Student: Our target is the DUF1344 domain-containing protein from Aminobacter, and the binder is an 84-residue minibinder. The target sequence is: MRTLIITLAASLLSGSAWSASVEGVVKEYIRHTQVIVLIDGNLYAVPLDVAIPTELEPGAQVLITTDGRDATKVTAVALARK
The starting design is: SEEEEIVKAAEDAMRENKNDIAAAKRIGLSFVKGLVKKIEKVMREDGDSKEGKREIRRLTKAVHEVVAIRIRFVQAAEAAAANQ

Modelled complex:
């Protein structure tokens, strides 16, 4: 019983939110699909419930945040300082 | 459905070029662009109807699936290169 409680607490601590971020320059934004193409050739699909800055356009510098465990899952998009 | 077949074709094409980062990037983008053309056609021809909007959502989901598959193939190819 006591060991189970300790294991749960350790799992919660090690399960802390984890994210990764990518900074890049937008080559193309495919607006209807929320797909961002970066100049380095990488693509990101932004879920419909994630906000995209209204000034997102080719040449903009962006910071794309993904789930640390799943790089295909975008969780945030922000304009970076030019 | 047609969009599911397109996603499978994209995955199969990338699998045939396993460990080739440039091929995965090129193939994945080519399939995304093809699906976008289909979305644009529906928007022009049927974009205001319930059926057209449903089709756009299905095609958009397919686009996102191809992008996810592309990322996974690129990551796997990068890992294979790092192990050489």
């Amino acid at each position: 019983m006591r060991t189970l409680i300790i294991t749960l607490a350790a799992s919660l601590l090690s399960g802390s939110a984890w994210s990764a971020s990518v900074e890049g320059v937008v080559k193309e934004y495919i607006r209807h699909t929320q797909v961002i193409v970066l100049i380095d050739g990488n693509l990101y699909a932004v879920p419909l419930d994630v906000a995209i800055p209204t000034e997102l356009e080719p040449g903009a510098q962006v910071l794309i945040t993904t789930d640390g465990r799943d790089a295909t899952k975008v969780t945030a998009v922000a304009l970076a300082r030019k | 459905s047609e969009e599911e077949e397109i996603v499978k074709a994209a995955e199969d094409a990338m699998r045939e070029n396993k460990n080739d980062i440039a091929a995965a990037k090129r193939i994945g983008l080519s399939f995304v662009k093809g699906l976008v053309k289909k979305i644009e056609k529906v928007m022009r021809e049927d974009g205001d109807s319930k059926e057209g909007k449903r089709e756009i959502r299905r095609l958009t989901k397919a686009v996102h699936e191809v992008v996810a598959i592309r990322i996974r193939f690129v990551q796997a190819a990068e890992a294979a290169a790092a192990n050489q």
How does that design sit on the target?

Tutor: In the model, helices 2 and 3 of the binder lie against the target's strands and nearby loops. From helix 2, L29 touches the target's L43, K33 forms a salt bridge with E28, V36 meets I30 and M43 meets H32. From helix 3, V63 rests on T33, while H64 hydrogen-bonds to the backbone of T33 and touches A45. V67 reaches V35, L43, Y44 and A45, and R70 hydrogen-bonds to the backbone of G41 and lies on L43. A68, I71 and R72 gather around T72. The structures are computed, and so is every effect we discuss: each comes from comparing a structure prediction model's scores for the interfaces, and nothing has been measured.

Student: V67 touches four target residues from helix 3. Gain, loss or no change from V67M?

Tutor: A large loss, by prediction. Valine nestles among V35, L43, Y44 and A45 of the target, but with methionine the model can't place the binder with confidence, so there are no new contacts to trust. Perhaps the longer side chain doesn't fit a space that valine fills. The starting design remains the best design so far.

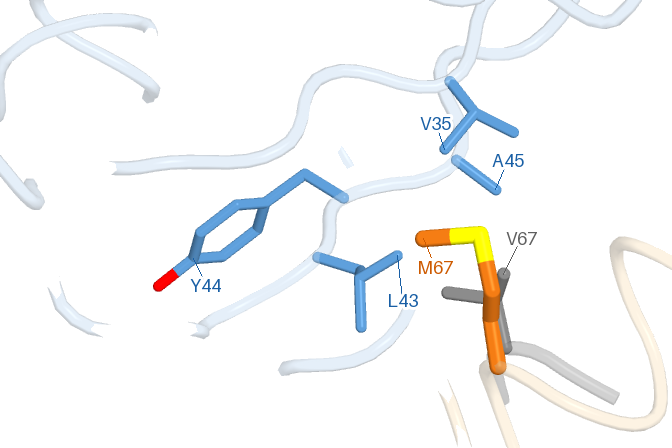
Close-up of V67M, with the old side chain in gray, the new one in orange and the target's V35, L43, Y44 and A45 in blue. These views use one predicted model apiece and draw its polar contacts as dashes; the discussion ignores those that don't recur across predictions.

Student: Explain whether the V67W mutant gains or loses affinity for the target compared with the best design so far.

Tutor: It is predicted to lose affinity, and by a lot. Tryptophan is apolar enough for these neighbors but far bulkier than valine, and again the model settles on no reliable placement. Size is the likely problem, though without a dependable pose that stays an inference. The starting design still leads.

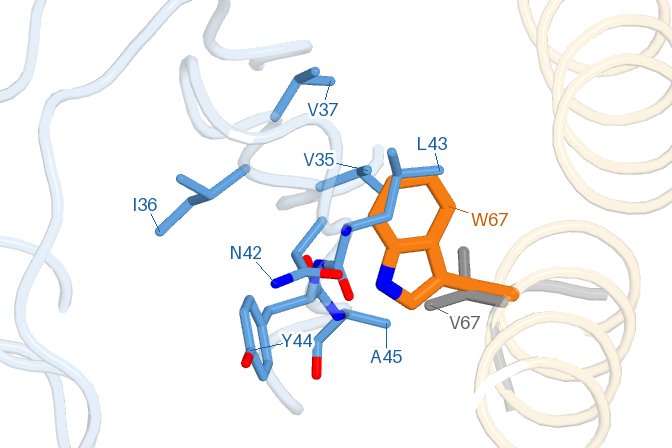
Close-up of V67W laid onto the earlier design's pose, with the target's V35, I36, V37, N42, L43, Y44 and A45 drawn.

Student: Next to it is H64, which hydrogen-bonds to the backbone of the target's T33 and touches A45. Should H64S go into the affinity-maturation round?

Tutor: No; it is predicted to undermine binding severely. Serine loses the hydrogen bond to T33 and keeps only a faint contact with A45. It is polar too, but probably too short to do histidine's work here. H64 stays.

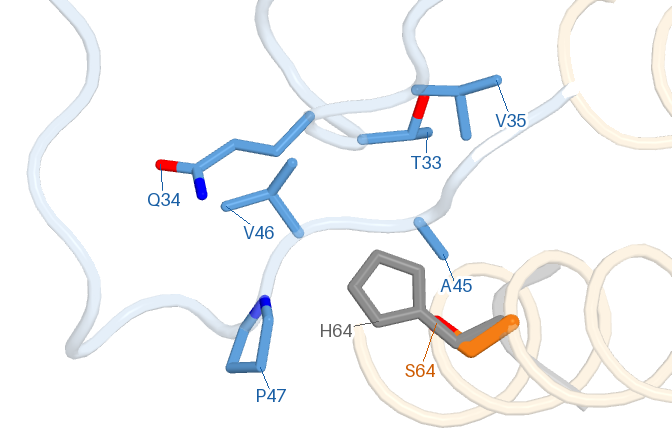
Close-up of H64S, with the target's T33, Q34, V35, A45, V46 and P47 drawn.

Student: V63 sits one turn earlier on helix 3, against the target's T33. Gain, loss or no change from V63A?

Tutor: Loss, and a large one in the predictions. Alanine no longer holds a steady contact with T33, plausibly because it is smaller. The binder's R70 picks up a hydrogen bond and closer contact with the target's N42, but that doesn't rescue the mutant. The best design so far is unchanged.

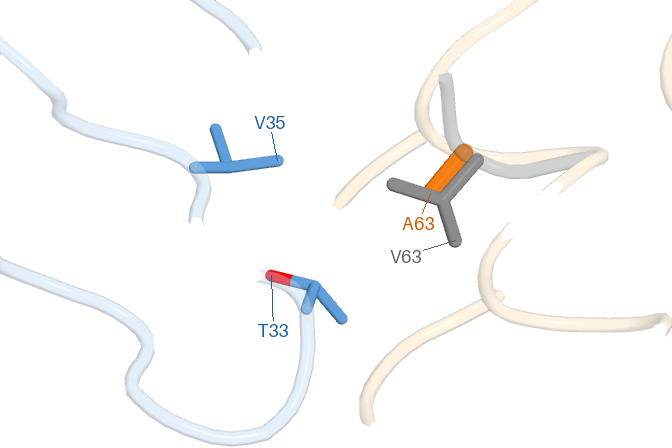
Close-up of V63A, with the target's T33 and V35 drawn.

Student: Over on helix 2, L29 touches the target's L43. Explain whether L29I, which only rearranges the same atoms, gains or loses affinity.

Tutor: It is predicted to lose affinity, plainly but less drastically than the previous mutants. Isoleucine still touches L43, and no other contact is seen to change. The contacts therefore don't explain the drop. L29 is kept.

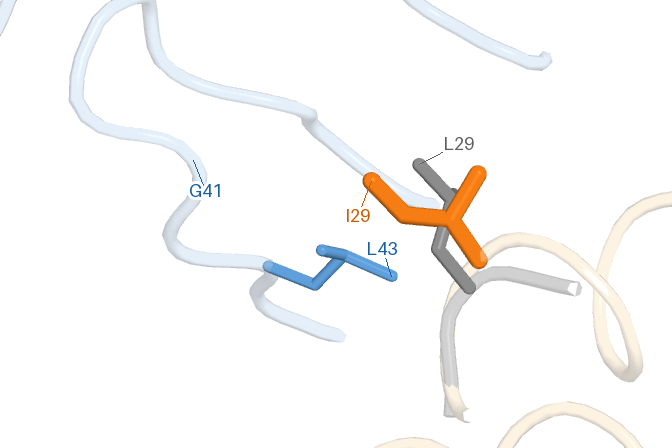
Close-up of L29I, with the target's G41 and L43 drawn.

Student: V32 is on the same helix, only grazing the target's I30 and L43. Should V32E go into the affinity-maturation round?

Tutor: No; the model expects a large loss. The whole pose shifts. L29 lets go of L43, K33 loses its salt bridge with E28, and M43 leaves H32. The binder's I39 and T60 now reach T33, but E40 ends up near the target's E28, which has the same charge. A likely reason is that a charged side chain sits poorly beside apolar I30 and L43. V32 stays.

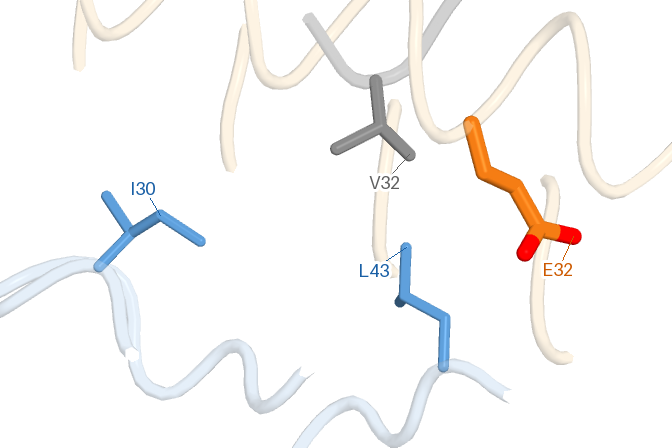
Close-up of V32E, with the target's I30 and L43 drawn.

Student: Back to L29, this time with a small polar side chain. Gain, loss or no change from L29S?

Tutor: No real change, according to the predictions. Serine only grazes L43, and the salt bridge between the binder's K33 and the target's E28 disappears as well, yet the mutant comes out about level. Perhaps neither contact contributes much in this pose. That still leaves the isoleucine result unexplained. Being no better, L29S isn't carried forward.

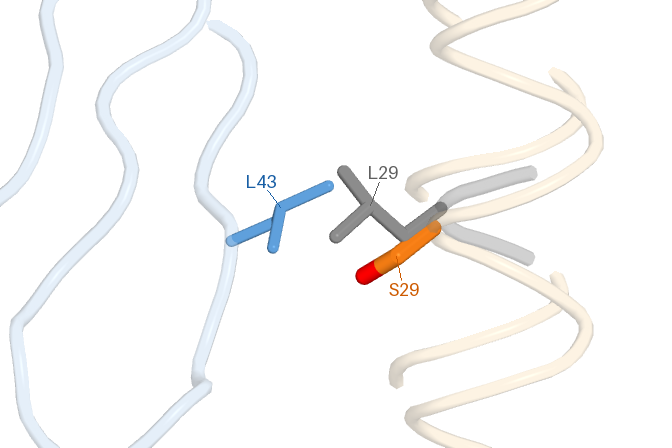
Close-up of L29S, with the target's L43 drawn.

Student: R72, near the end of helix 3, lies against the target's T72. Explain whether R72L gains or loses affinity compared with the best design so far.

Tutor: Neither; predicted affinity is about the same. Leucine keeps the contact with T72 while giving up arginine's positive charge, so that charge probably matters little here. The best design so far keeps R72.

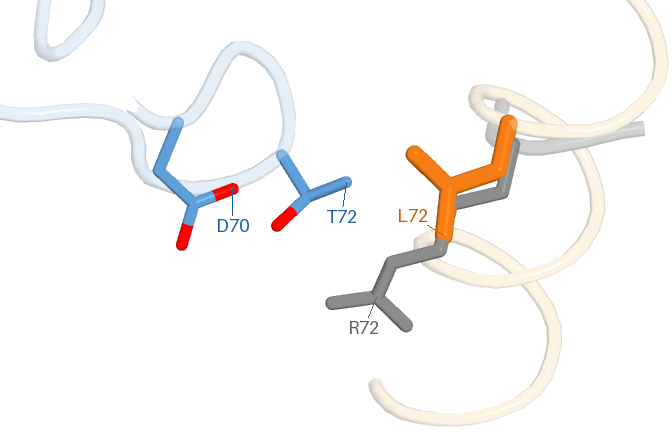
Close-up of R72L, with the target's D70 and T72 drawn.

Student: If a charge fails at V32, what about a large apolar ring? Should V32W go into the affinity-maturation round?

Tutor: No; a large loss is predicted, even though tryptophan makes more contact than valine did. It reaches the target's I30, V35, V37 and L43. Meanwhile K33 loses its salt bridge with E28, and R70 comes away from L43. The ring may simply be too bulky for its neighbors to keep their places. V32 stays.

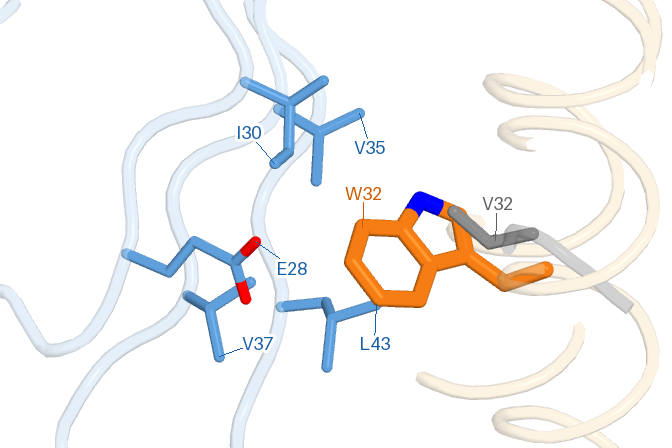
Close-up of V32W, with the target's E28, I30, V35, V37 and L43 drawn.

Student: Serine was short for position 64, so consider something larger. Gain, loss or no change from H64Y?

Tutor: Loss, again predicted to be large. Tyrosine keeps the hydrogen bond to the backbone of T33 and the contact with A45, and even adds a hydrogen bond to the backbone of V46. However, the binder's V67 loses its contact with the target's V35. The larger side chain may be crowding that neighbor. Histidine remains at 64.

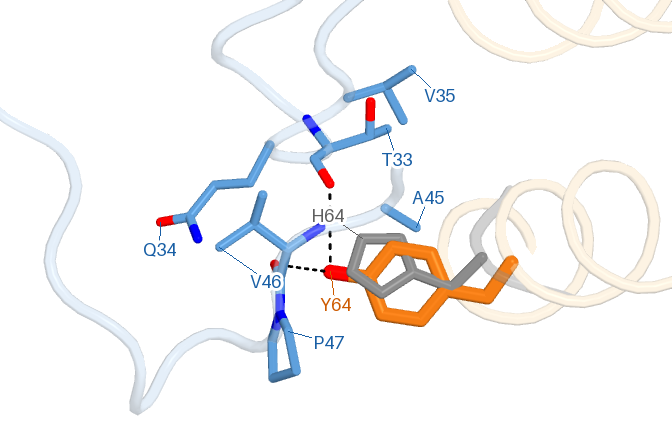
Close-up of H64Y, with the target's T33, Q34, V35, A45, V46 and P47 drawn.

Student: I71 also touches the target's T72. Explain whether trimming it slightly, with I71V, gains or loses affinity.

Tutor: It is predicted to lose affinity, by a plain margin. Valine still touches T72 and also meets A71, so the listed contacts don't account for the loss. Valine is a little smaller, which may leave the fit looser, but that is only a guess. I71 is kept.

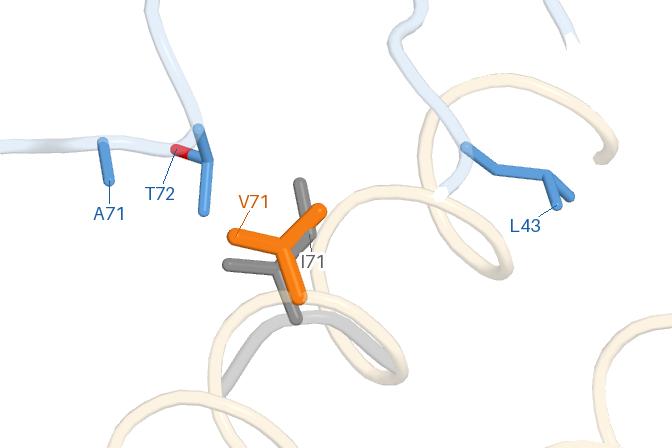
Close-up of I71V, with the target's L43, A71 and T72 drawn.

Student: E65 is on helix 3 but has no steady contact with the target. Should its charge be reversed, with E65K, in the affinity-maturation round?

Tutor: Yes; it is predicted to improve binding plainly. Lysine doesn't touch the target steadily either. The one visible difference is that the binder's T60 now rests on the target's T33. Why a charge swap at 65 should bring that about isn't clear from the contacts. E65K is carried forward and becomes the best design so far.

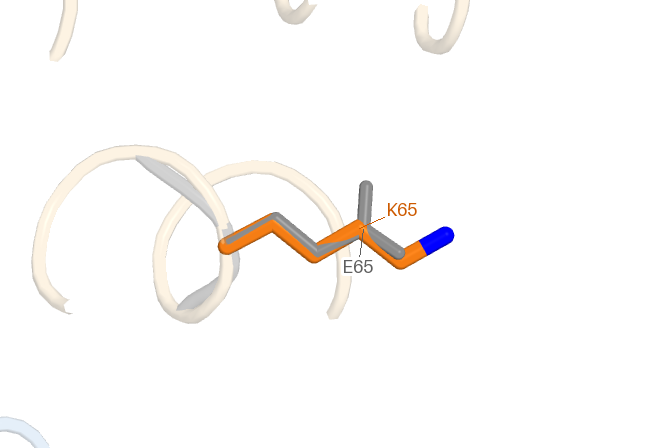
Close-up of E65K, where no target residue is close enough to be drawn.

Student: Then everything from here on contains K65. M14 is on helix 1, away from the target. Gain, loss or no change from M14F?

Tutor: A large loss, in the predictions. Phenylalanine doesn't touch the target any more than methionine did. K25 even gains a hydrogen bond to the backbone of the target's D40, and R70 gains one to N42, so the contacts don't explain the result. The stiff aromatic ring might disturb the binder's own packing, but that is conjecture. M14 stays.

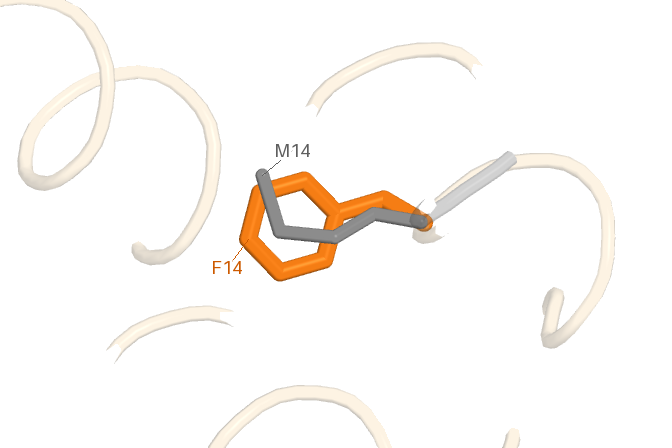
Close-up of M14F, where no target residue is close enough to be drawn.

Student: K25, early in helix 2, grazes the target's D40 and G41. Explain whether K25S gains or loses affinity.

Tutor: It is predicted to lose affinity, plainly. Serine makes no steady contact there. Lysine's positive charge suits a spot beside acidic D40, and serine is both shorter and uncharged, which may be why it does worse. K25 is kept.

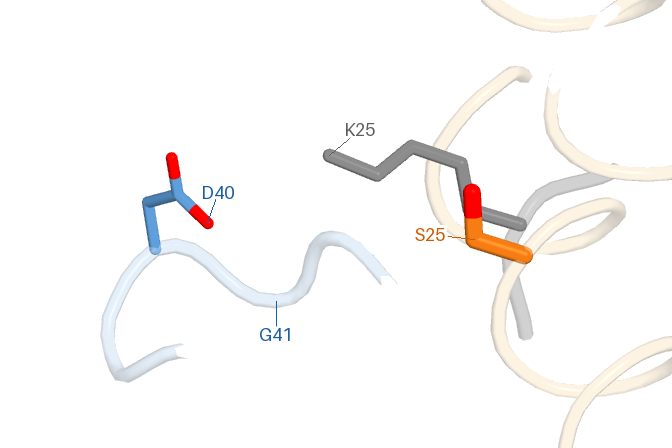
Close-up of K25S, with the target's D40 and G41 drawn.

Student: T60 rests on the target's T33 in the best design so far. Should T60D go into the affinity-maturation round?

Tutor: No; the predicted loss is large. Aspartate does form a hydrogen bond with T33 in place of threonine's contact. Nearby, the binder's M43 leaves H32 and E40 takes up contact with it. One possible reason is that a negative charge is less welcome here than threonine's small neutral side chain. T60 stays.

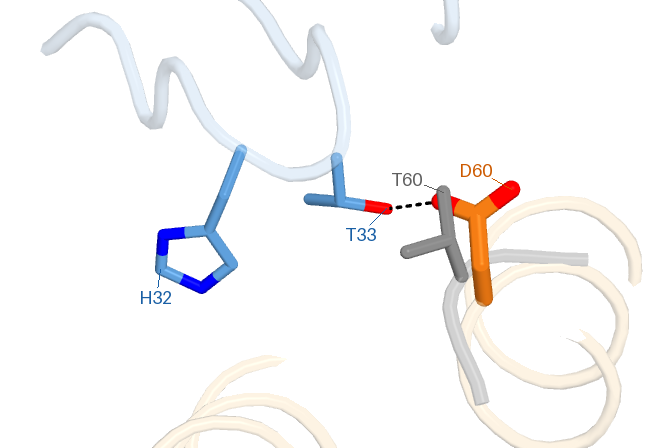
Close-up of T60D, with the target's H32 and T33 drawn.

Student: R70 hydrogen-bonds to the backbone of the target's G41 and lies on L43. Gain, loss or no change from R70H?

Tutor: Gain, a plain one by prediction. Histidine touches N42 and L43 and hydrogen-bonds to the backbone of L43 instead of G41. K25 now sits against D40 and G41, with a hydrogen bond to D40's backbone, although L29 loses L43. Perhaps the shorter side chain leaves K25 more room. R70H is carried forward alongside E65K as the best design so far.

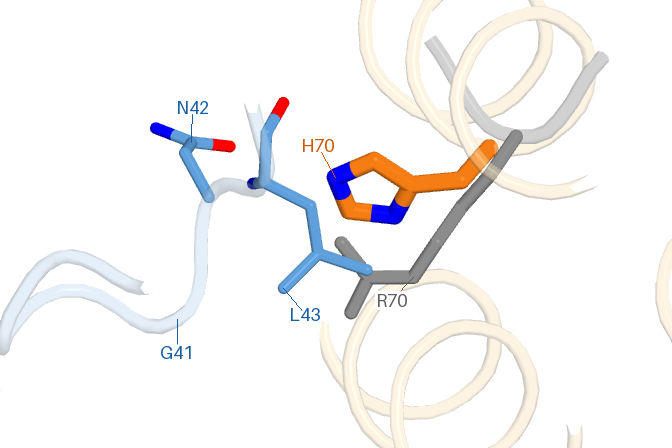
Close-up of R70H, with the target's G41, N42 and L43 drawn.

Student: With H70 in place, V67 may have different surroundings. Explain whether V67L gains or loses affinity compared with this new best.

Tutor: It is predicted to lose affinity heavily. Leucine is only slightly larger than valine and just as apolar, yet the model once more finds no placement it can trust. As with methionine and tryptophan, the extra size is the likeliest culprit. V67 stays.

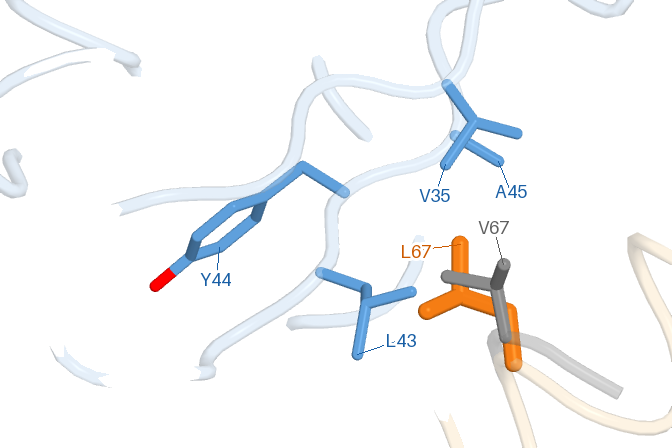
Close-up of V67L, with the target's V35, L43, Y44 and A45 drawn.

Student: K33 has its salt bridge with the target's E28 and also touches I30. Should K33G, which removes the side chain altogether, go into the affinity-maturation round?

Tutor: Optional; predicted binding is about the same. Glycine loses both contacts, so the salt bridge probably adds little overall. Since it brings no improvement, K33 is retained.

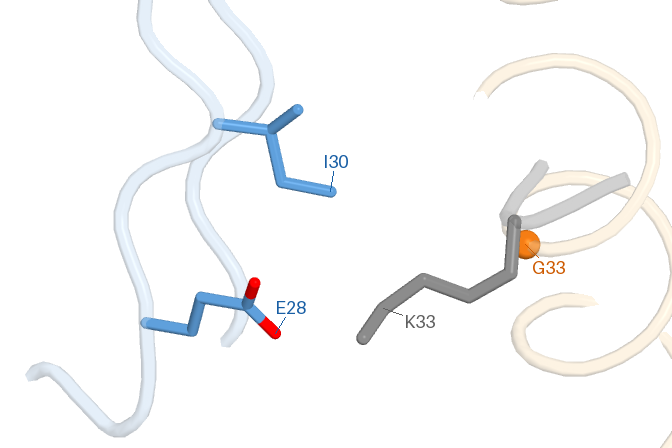
Close-up of K33G, with the target's E28 and I30 drawn.

Student: So which design finishes as the best?

Tutor: The one carrying E65K and R70H together, predicted to bind far better than the starting design, with a confidently modelled interface. Its sequence is: SEEEEIVKAAEDAMRENKNDIAAAKRIGLSFVKGLVKKIEKVMREDGDSKEGKREIRRLTKAVHKVVAIHIRFVQAAEAAAANQ

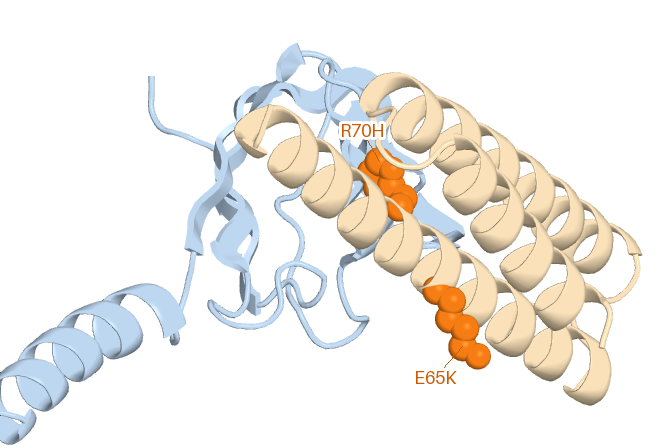
The whole final complex, with the target in pale blue, the binder in pale orange and the side chains changed from the start, K65 and H70, as orange spheres.

Student: What does this target want from a binder, then?

Tutor: The predictions favor a close-fitting helix 3. At 67, facing the target's V35, L43, Y44 and A45, they favor valine; every larger apolar side chain tried there does badly. At 64, histidine is favored, able to hydrogen-bond to T33's backbone and touch A45 without tyrosine's bulk. Position 63 wants more than alanine against T33, and 60 favors threonine over aspartate. At 71, isoleucine does better than valine.

At 70, histidine is favored over arginine, meeting N42 and L43. On helix 2, lysine at 25 suits the edge near D40, and 32 calls for something small and apolar, not a charge or a large ring. Positions 29, 33 and 72 tolerate some change, though isoleucine at 29 does not do well.

Residues that don't touch the target matter too: lysine at 65 is favored, and phenylalanine at 14 is best avoided, for reasons the contacts don't show. Above all, avoid judging a replacement by the contacts it adds. V32W and H64Y both gain some and are still predicted to bind much worse.